The target is Protein PtsH from Pseudomonadota, better known as HPr, the phosphocarrier of the bacterial sugar phosphotransferase system. The site is a mostly helical surface that mixes hydrophobic, polar and charged side chains, and the binder is a 115-residue nanobody (VHH).

Target sequence: MPRATPKLFRPSEKPRRPACLPTHPFSDGLRQEENAMQKQSIEIINKLGLHARASSKFTQTASQFQSEVWVTKNGNRVNGKSIMGLMMLAAAKGSVIELETDGPDEAAAMQALADLINDYFGEGE

Starting binder sequence: QLQLVESGGGLVQAGGSMRLSCAASRNDGYLVMGWHRQAPGKQRELVAKIIGSAIIYADSVKGRFTISRDNTKNTVYLQMNSLKVEDTAVYYCAAGILDGFELYWGQGTQVTVSS

Backbone model:
Amino acid sequence: MPRATPKLFRPSEKPRRPACLPTHPFSDGLRQEENAMQKQSIEIINKLGLHARASSKFTQTASQFQSEVWVTKNGNRVNGKSIMGLMMLAAAKGSVIELETDGPDEAAAMQALADLINDYFGEGE
Amino acid sequence: QLQLVESGGGLVQAGGSMRLSCAASRNDGYLVMGWHRQAPGKQRELVAKIIGSAIIYADSVKGRFTISRDNTKNTVYLQMNSLKVEDTAVYYCAAGILDGFELYWGQGTQVTVSS
Repeated sequence: MPRATPKLFRPSEKPRRPACLPTHPFSDGLRQEENAMQKQSIEIINKLGLHARASSKFTQTASQFQSEVWVTKNGNRVNGKSIMGLMMLAAAKGSVIELETDGPDEAAAMQALADLINDYFGEGE
Repeated sequence: QLQLVESGGGLVQAGGSMRLSCAASRNDGYLVMGWHRQAPGKQRELVAKIIGSAIIYADSVKGRFTISRDNTKNTVYLQMNSLKVEDTAVYYCAAGILDGFELYWGQGTQVTVSS
């Protein structure tokens, strides 16, 4: 038999963080917000948390935007367009996640994703 | 069985205005509704869409086109002002339902802008 390759998660989703590179302060202050990624801490408030259906709704919403979407819980940063990545966070009700959006539609992406979470992922509770 | 029905296309002179409408045949709680277009020999491209509470426009139409939605009628509208010859295309309505990754498409309506 050929030797077994362990089934490992791909490590390569992280760390290209162009908008996270330190930039010098404000050469023309009004431009800073359009070049900066969006970042927001948000609490998971729906009863079942980031379970399979909620994760599917999150990824469907995130995939409507060109921007990169990243979700971090307890130092674990995952691709917000990956349902498997989101489910691995095991974010139950009451968990606080950090949501990042970075790209040409980053503000709209943050708005839509935060609103989805705050609407209990459409689950009513 | 979801059907998306576009209306409002036709011929218009450059600088003119036109309004497209698209009605969904079912009330399925759409995550996204919007408009794409395809000019002859080109790939289909986004024009505008509404995703939940957010609106996205293609750069080429910002300030000229306005998308809106009437959730009580499951209808999305595209008001197109200051039309240019390069806006000539078949315009397709699209809708995405919460429990799917796939956009559903209308049959398209031709918009022709003459100089």

None of these binders has been made or assayed, so structures and binding outcomes alike are computed. Residues are numbered sequentially along each chain, not by an antibody scheme. Each variant is built on the running best and compared with it, beginning with the starting binder.

For the L103D variant, binding to the target probably deteriorates sharply. Binder L103 lies in CDR3 and has no consistent contact with the target, and with aspartate there the binder cannot be placed reliably. The mutation trades a hydrophobic side chain for a charged one, but no lost contact at this position explains the result. The starting binder remains the running best.

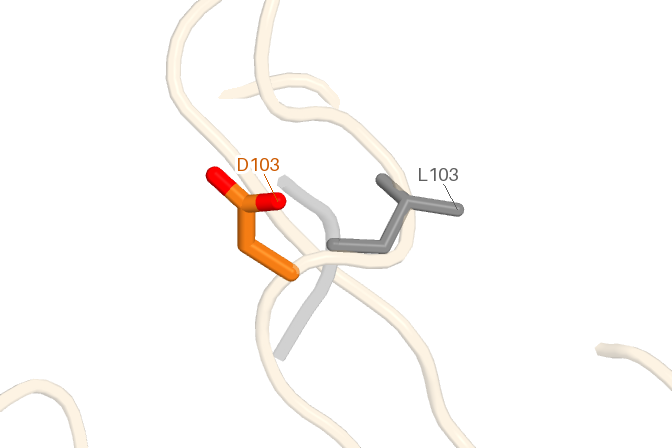
L103D is shown with the old side chain in gray and the new one in orange; target residues are blue in close-ups, though none is near enough to appear here. The close-ups each come from a single predicted structure, whose polar contacts are dashed; the description keeps to bonds found in a majority of the models.

Under G29N, the predicted affinity of this binder moves upward. Position 29 is in CDR1, and neither glycine nor asparagine keeps up a contact with the target. Asparagine allows less backbone freedom than glycine and may steady the loop, although the contacts themselves offer no explanation. G29N is carried forward.

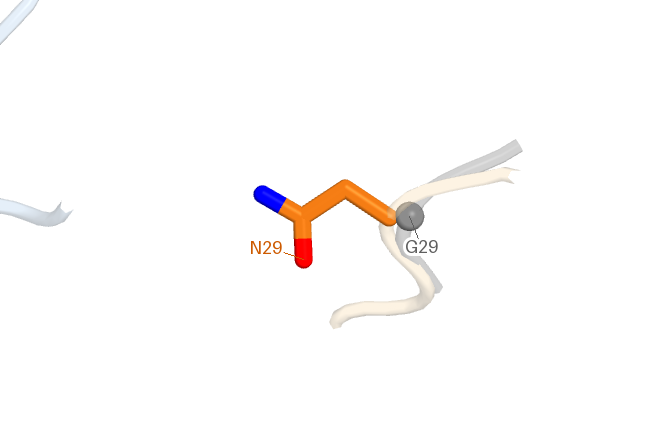
G29N is shown with no target residue close enough to draw.

S53R+I56T makes modelled binding much weaker. Both positions are in CDR2, where S53 hydrogen bonds to target D115 and rests against it, while I56 lies against target F65. With arginine and threonine in their place, no dependable binding mode emerges. Arginine could in principle pair with an aspartate but may be too long for this spot, and threonine offers the aromatic ring less hydrophobic surface. The two effects cannot be separated, and neither mutation is kept.

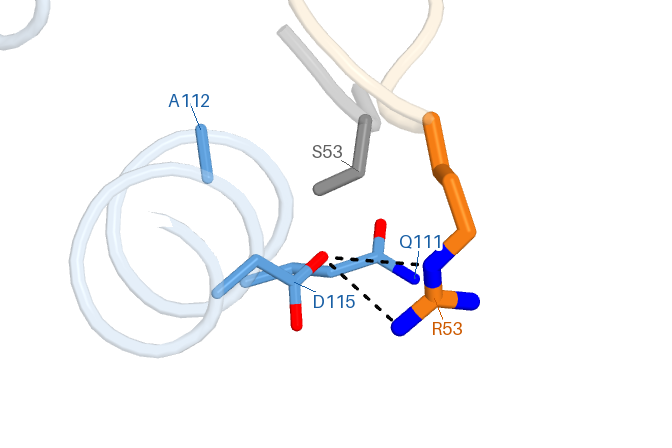
S53R is shown with target Q111, A112 and D115.

All told, the I51V+I56V variant is expected to bind the target more strongly. Each of these CDR2 side chains loses one carbon and stays hydrophobic and branched. V51 keeps the isoleucine's contacts with target Q64 and F65, and V56 keeps target F65 while adding target D105.

The surrounding interface also adjusts. Binder A54 shifts from target F65 to Q111, and binder S53 stops leaning on target D115. Binder D99 gains a contact with target K57 and a backbone hydrogen bond to target Q60, as binder L98 loses its own bond to that glutamine. The smaller side chains may let the loops settle more comfortably, but the credit belongs to the pair. Both valines join the running best.

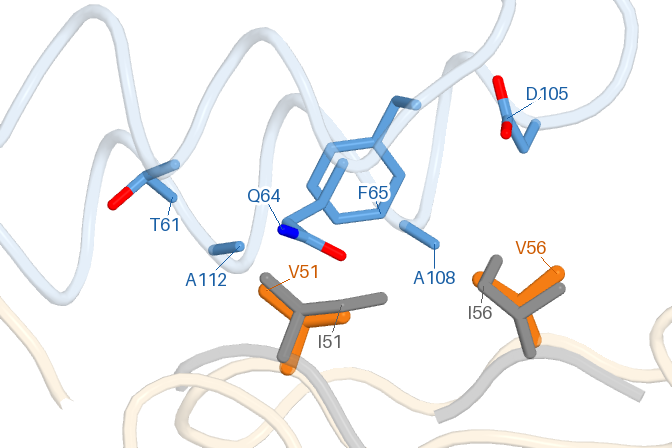
I51V+I56V is shown with target T61, Q64, F65, D105, A108 and A112.

In this model, V51E appears to leave the binder far worse at binding the target. V51 sits against target Q64 and F65, whereas E51 is found in a different pose, hydrogen bonding to target S82 and the backbone of I83 and M84 and touching S82 and I83. A carboxylate is probably costly to bury beside the phenylalanine, and the new bonds elsewhere do not seem to make up for leaving that patch. Valine stays.

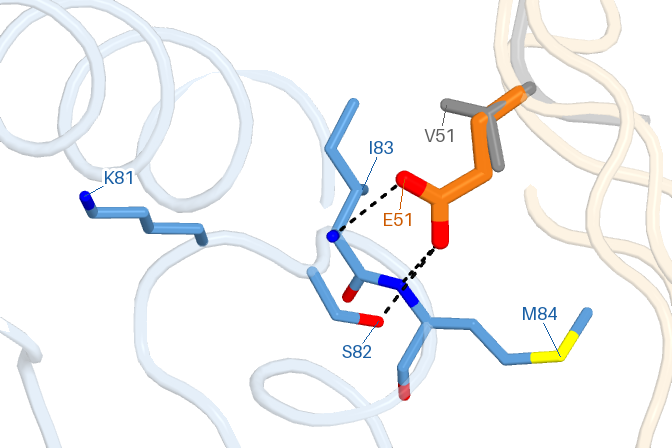
V51E is shown with target K81, S82, I83 and M84.

For the D99R variant, predicted binding to the target deteriorates greatly. In the running best, D99 of CDR3 forms a salt bridge with target R53, lies against K57 and bonds through its backbone to Q60. R99 holds no lasting contact, and its neighbor G100 also loses a backbone hydrogen bond to target Q60. The likely cause is that a positive side chain facing two positive target residues pushes this part of the loop away. The mutation is dropped.

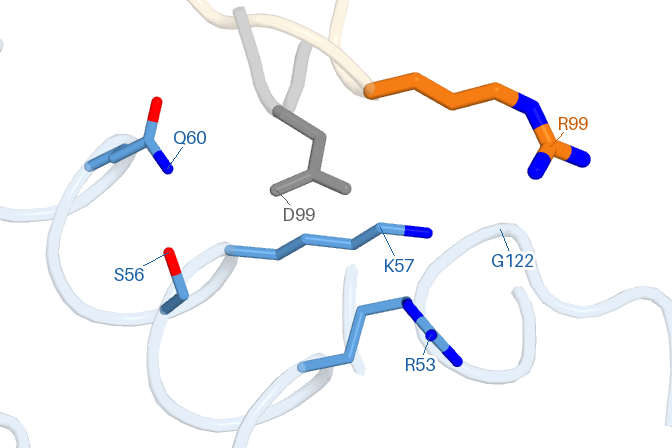
D99R is shown with target R53, S56, K57, Q60 and G122.

Under V51A, the computed affinity moves steeply downward. Alanine lacks the two methyl groups that valine offers to target Q64 and F65, and the binder no longer has a well-defined position on the target. Being nonpolar is apparently not enough at this CDR2 position, which also seems to need a certain volume. The running best keeps V51.

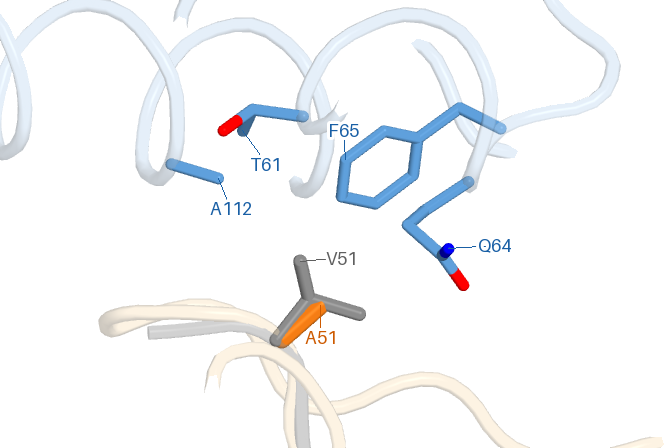
V51A is shown with target T61, Q64, F65 and A112.

K49L is predicted to make binding much weaker. K49, in CDR2, hydrogen bonds to both the side chain and the backbone of target Q64. The leucine side chain is shorter and cannot donate a hydrogen bond, and the variant yields no trustworthy complex. This suggests that the lysine's amino group is an anchor that hydrophobic bulk cannot replace. K49 is retained.

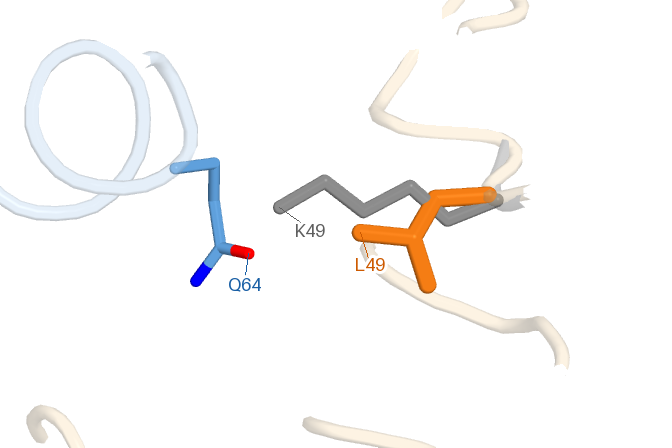
K49L is shown with target Q64.

All told, the K49L+G100T variant binds the target far more weakly in the prediction. It alters two hydrogen-bonding residues, K49 at target Q64 and G100 of CDR3, whose backbone bonds to target Q60. The resulting binder cannot be positioned with any certainty. Since K49L alone already brings a large predicted loss, the variant shows only that G100T does not rescue it. Neither mutation is carried forward.

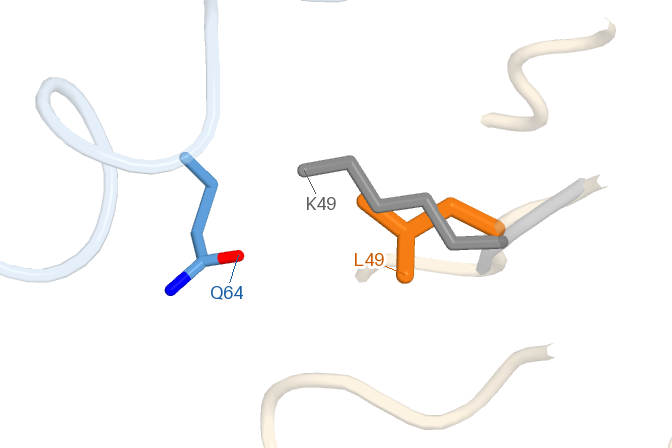
The K49L mutation of K49L+G100T is shown with target Q64.

In this model, V51S appears to leave the binder much worse at binding the target. Serine puts a small hydroxyl side chain where valine meets target Q64 and F65, and no convincing arrangement of the two proteins results. It presumably underfills the space and also brings a polar group up to the aromatic ring. The running best is unchanged.

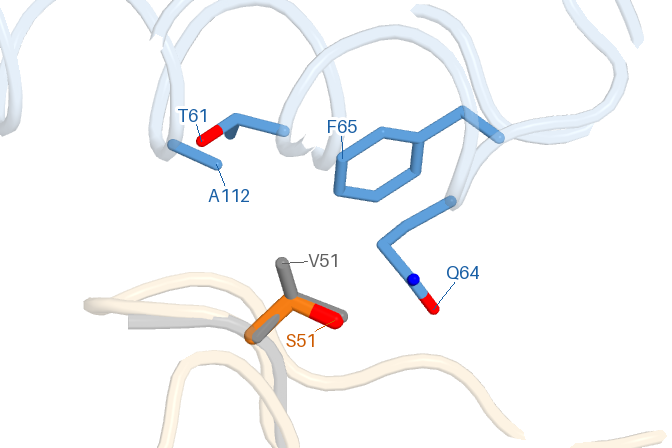
V51S is shown with target T61, Q64, F65 and A112.

For the V51T variant, binding to the target probably deteriorates severely. The valine's contacts with target Q64 and F65 again give way to an uncertain placement. Threonine has nearly the shape of valine, with a hydroxyl in place of one methyl, so this comparison largely separates polarity from size. The inference is that position 51 needs hydrophobic character as well as bulk, and valine remains.

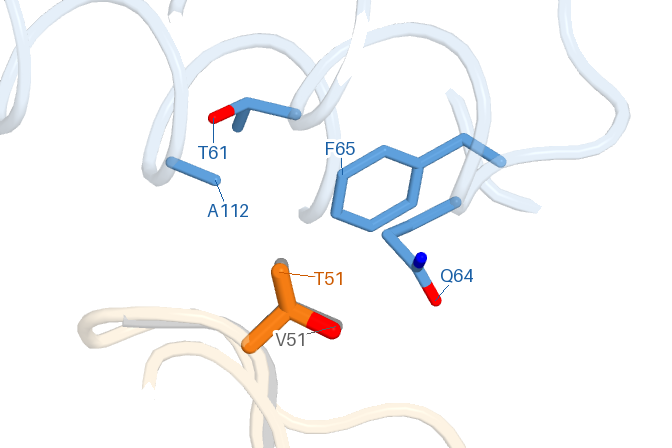
V51T is shown with target T61, Q64, F65 and A112.

Under I97L, the predicted affinity hardly moves. Either side chain at this CDR3 position only grazes target Q60. Nearby, binder F101 comes to rest on Q60, while binder D99 gives up its contact with target K57 and its backbone bond to Q60. These shifts may roughly cancel, as is plausible for an exchange of two hydrophobic isomers. The running best keeps I97.

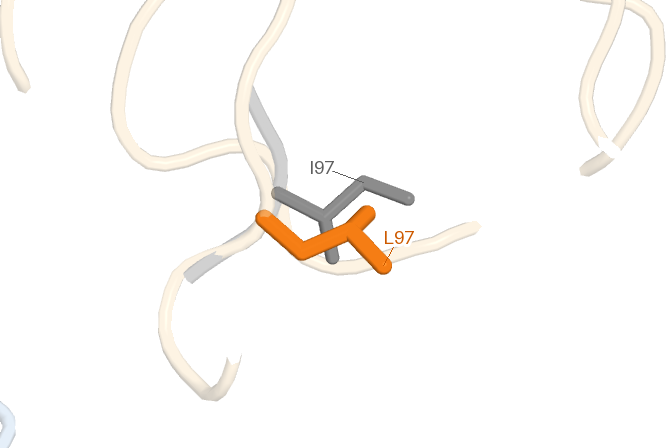
I97L is shown with no target residue close enough to draw.

L103D, made on the current running best, makes modelled binding stronger. Neither leucine nor aspartate has a persistent contact with the target, so direct contacts do not account for the gain. The same mutation is predicted to be very harmful in the starting binder, which lacks G29N and I51V+I56V. Its effect therefore seems to depend on the rest of the sequence, perhaps through the way CDR3 sits. L103D is carried forward.

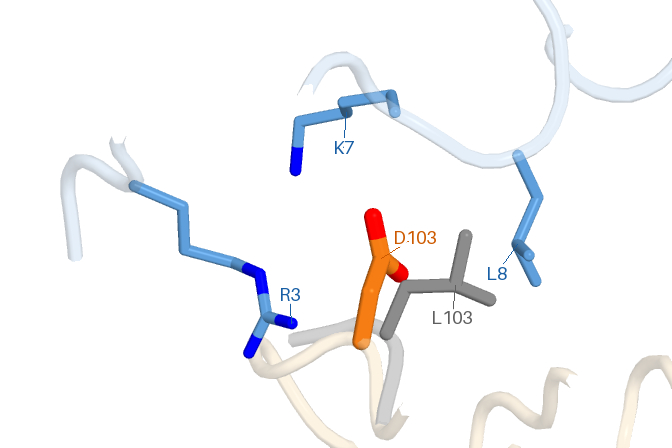
L103D is shown with target R3, K7 and L8.

All told, the G52L variant is predicted to bind the target more strongly. G52, in CDR2, has no side chain and no regular contact, whereas L52 reaches target L116. Binder V32 also picks up a contact with target F9. Pairing two leucines probably buries hydrophobic surface on the helix that glycine leaves uncovered. G52L becomes part of the running best.

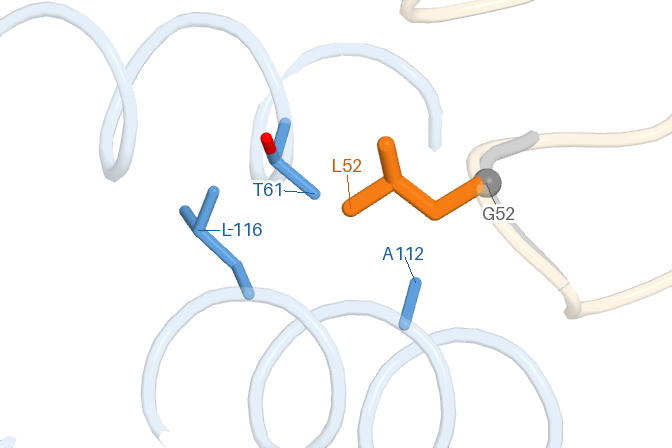
G52L is shown with target T61, A112 and L116.

In this model, D99S appears to leave the binder no better or worse at binding the target. Serine preserves the backbone hydrogen bond to target Q60 but loses the salt bridge to R53 and the packing against R53 and K57. The contacts of binder V32 with target F9 and binder W105 with target L8 also disappear. Taken with D99R, this suggests that the salt bridge is dispensable, and that keeping the backbone bond and avoiding a large positive side chain matter more. D99 stays.

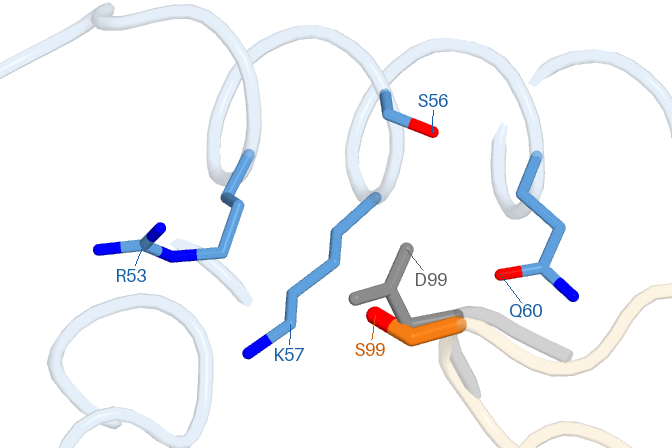
D99S is shown with target R53, S56, K57 and Q60.

For the S53Y variant, computed binding to the target falls off sharply. S53 hydrogen bonds to target Q111 and D115 and makes a further bond to Q111 through its backbone. With tyrosine, the binder has no reliable placement. Tyrosine also carries a hydroxyl, but at the far end of a large ring that probably cannot fit where CDR2 approaches the helix. The mutation is not kept.

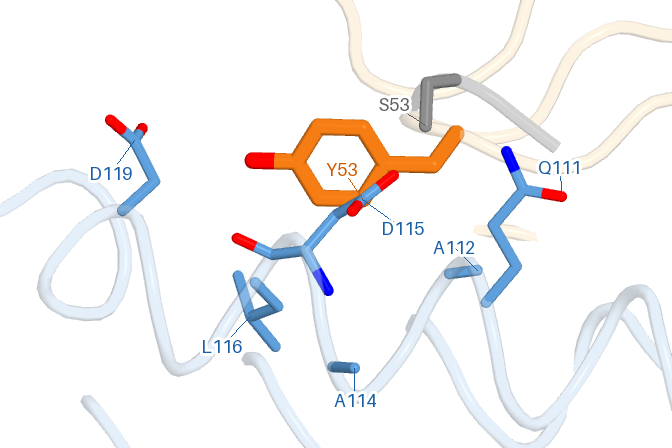
S53Y is shown with target Q111, A112, A114, D115, L116 and D119.

The best design overall is G29N+I51V+G52L+I56V+L103D. It is predicted to bind far better than the starting binder, and its interface is modelled with confidence.

Final binder sequence: QLQLVESGGGLVQAGGSMRLSCAASRNDNYLVMGWHRQAPGKQRELVAKIVLSAIVYADSVKGRFTISRDNTKNTVYLQMNSLKVEDTAVYYCAAGILDGFEDYWGQGTQVTVSS

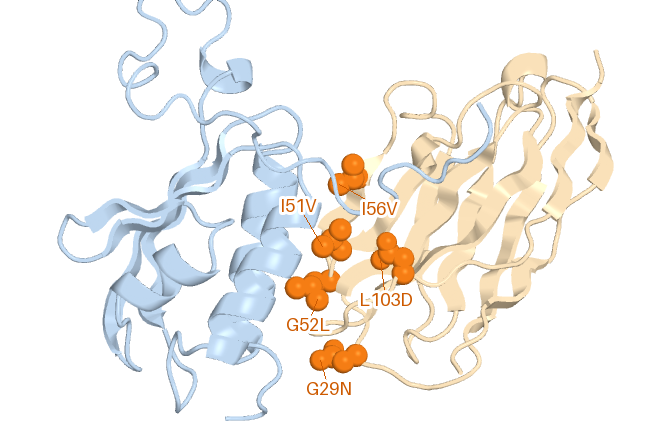
The final complex is shown with the target in pale blue, the binder in pale orange and the side chains that differ from the start as orange spheres.

Against this target, the predictions favor a CDR2 that fits closely around target Q64 and F65 and the neighboring helix. That means lysine at binder position 49 to hydrogen bond to Q64, a branched hydrophobic residue at 51, leucine at 52 to reach target L116, and a small serine at 53 for target Q111 and D115. Valines at 51 and 56 are preferred as a pair over isoleucines.

In CDR3, they favor backbone hydrogen bonds from positions 97, 99 and 100 to target Q60, with aspartate or serine at 99. Binder V32, H36, K49, A94 and W105 also meet the target's L8 and F9 loop in the final model, although no variant isolates that patch. Binder N29 and D103 are favored without steady contacts, the latter only with the earlier mutations in place. The things to avoid are a charged, polar or undersized residue at 51, leucine in place of the lysine at 49, a bulky side chain at 53, and arginine at 99 facing target R53 and K57.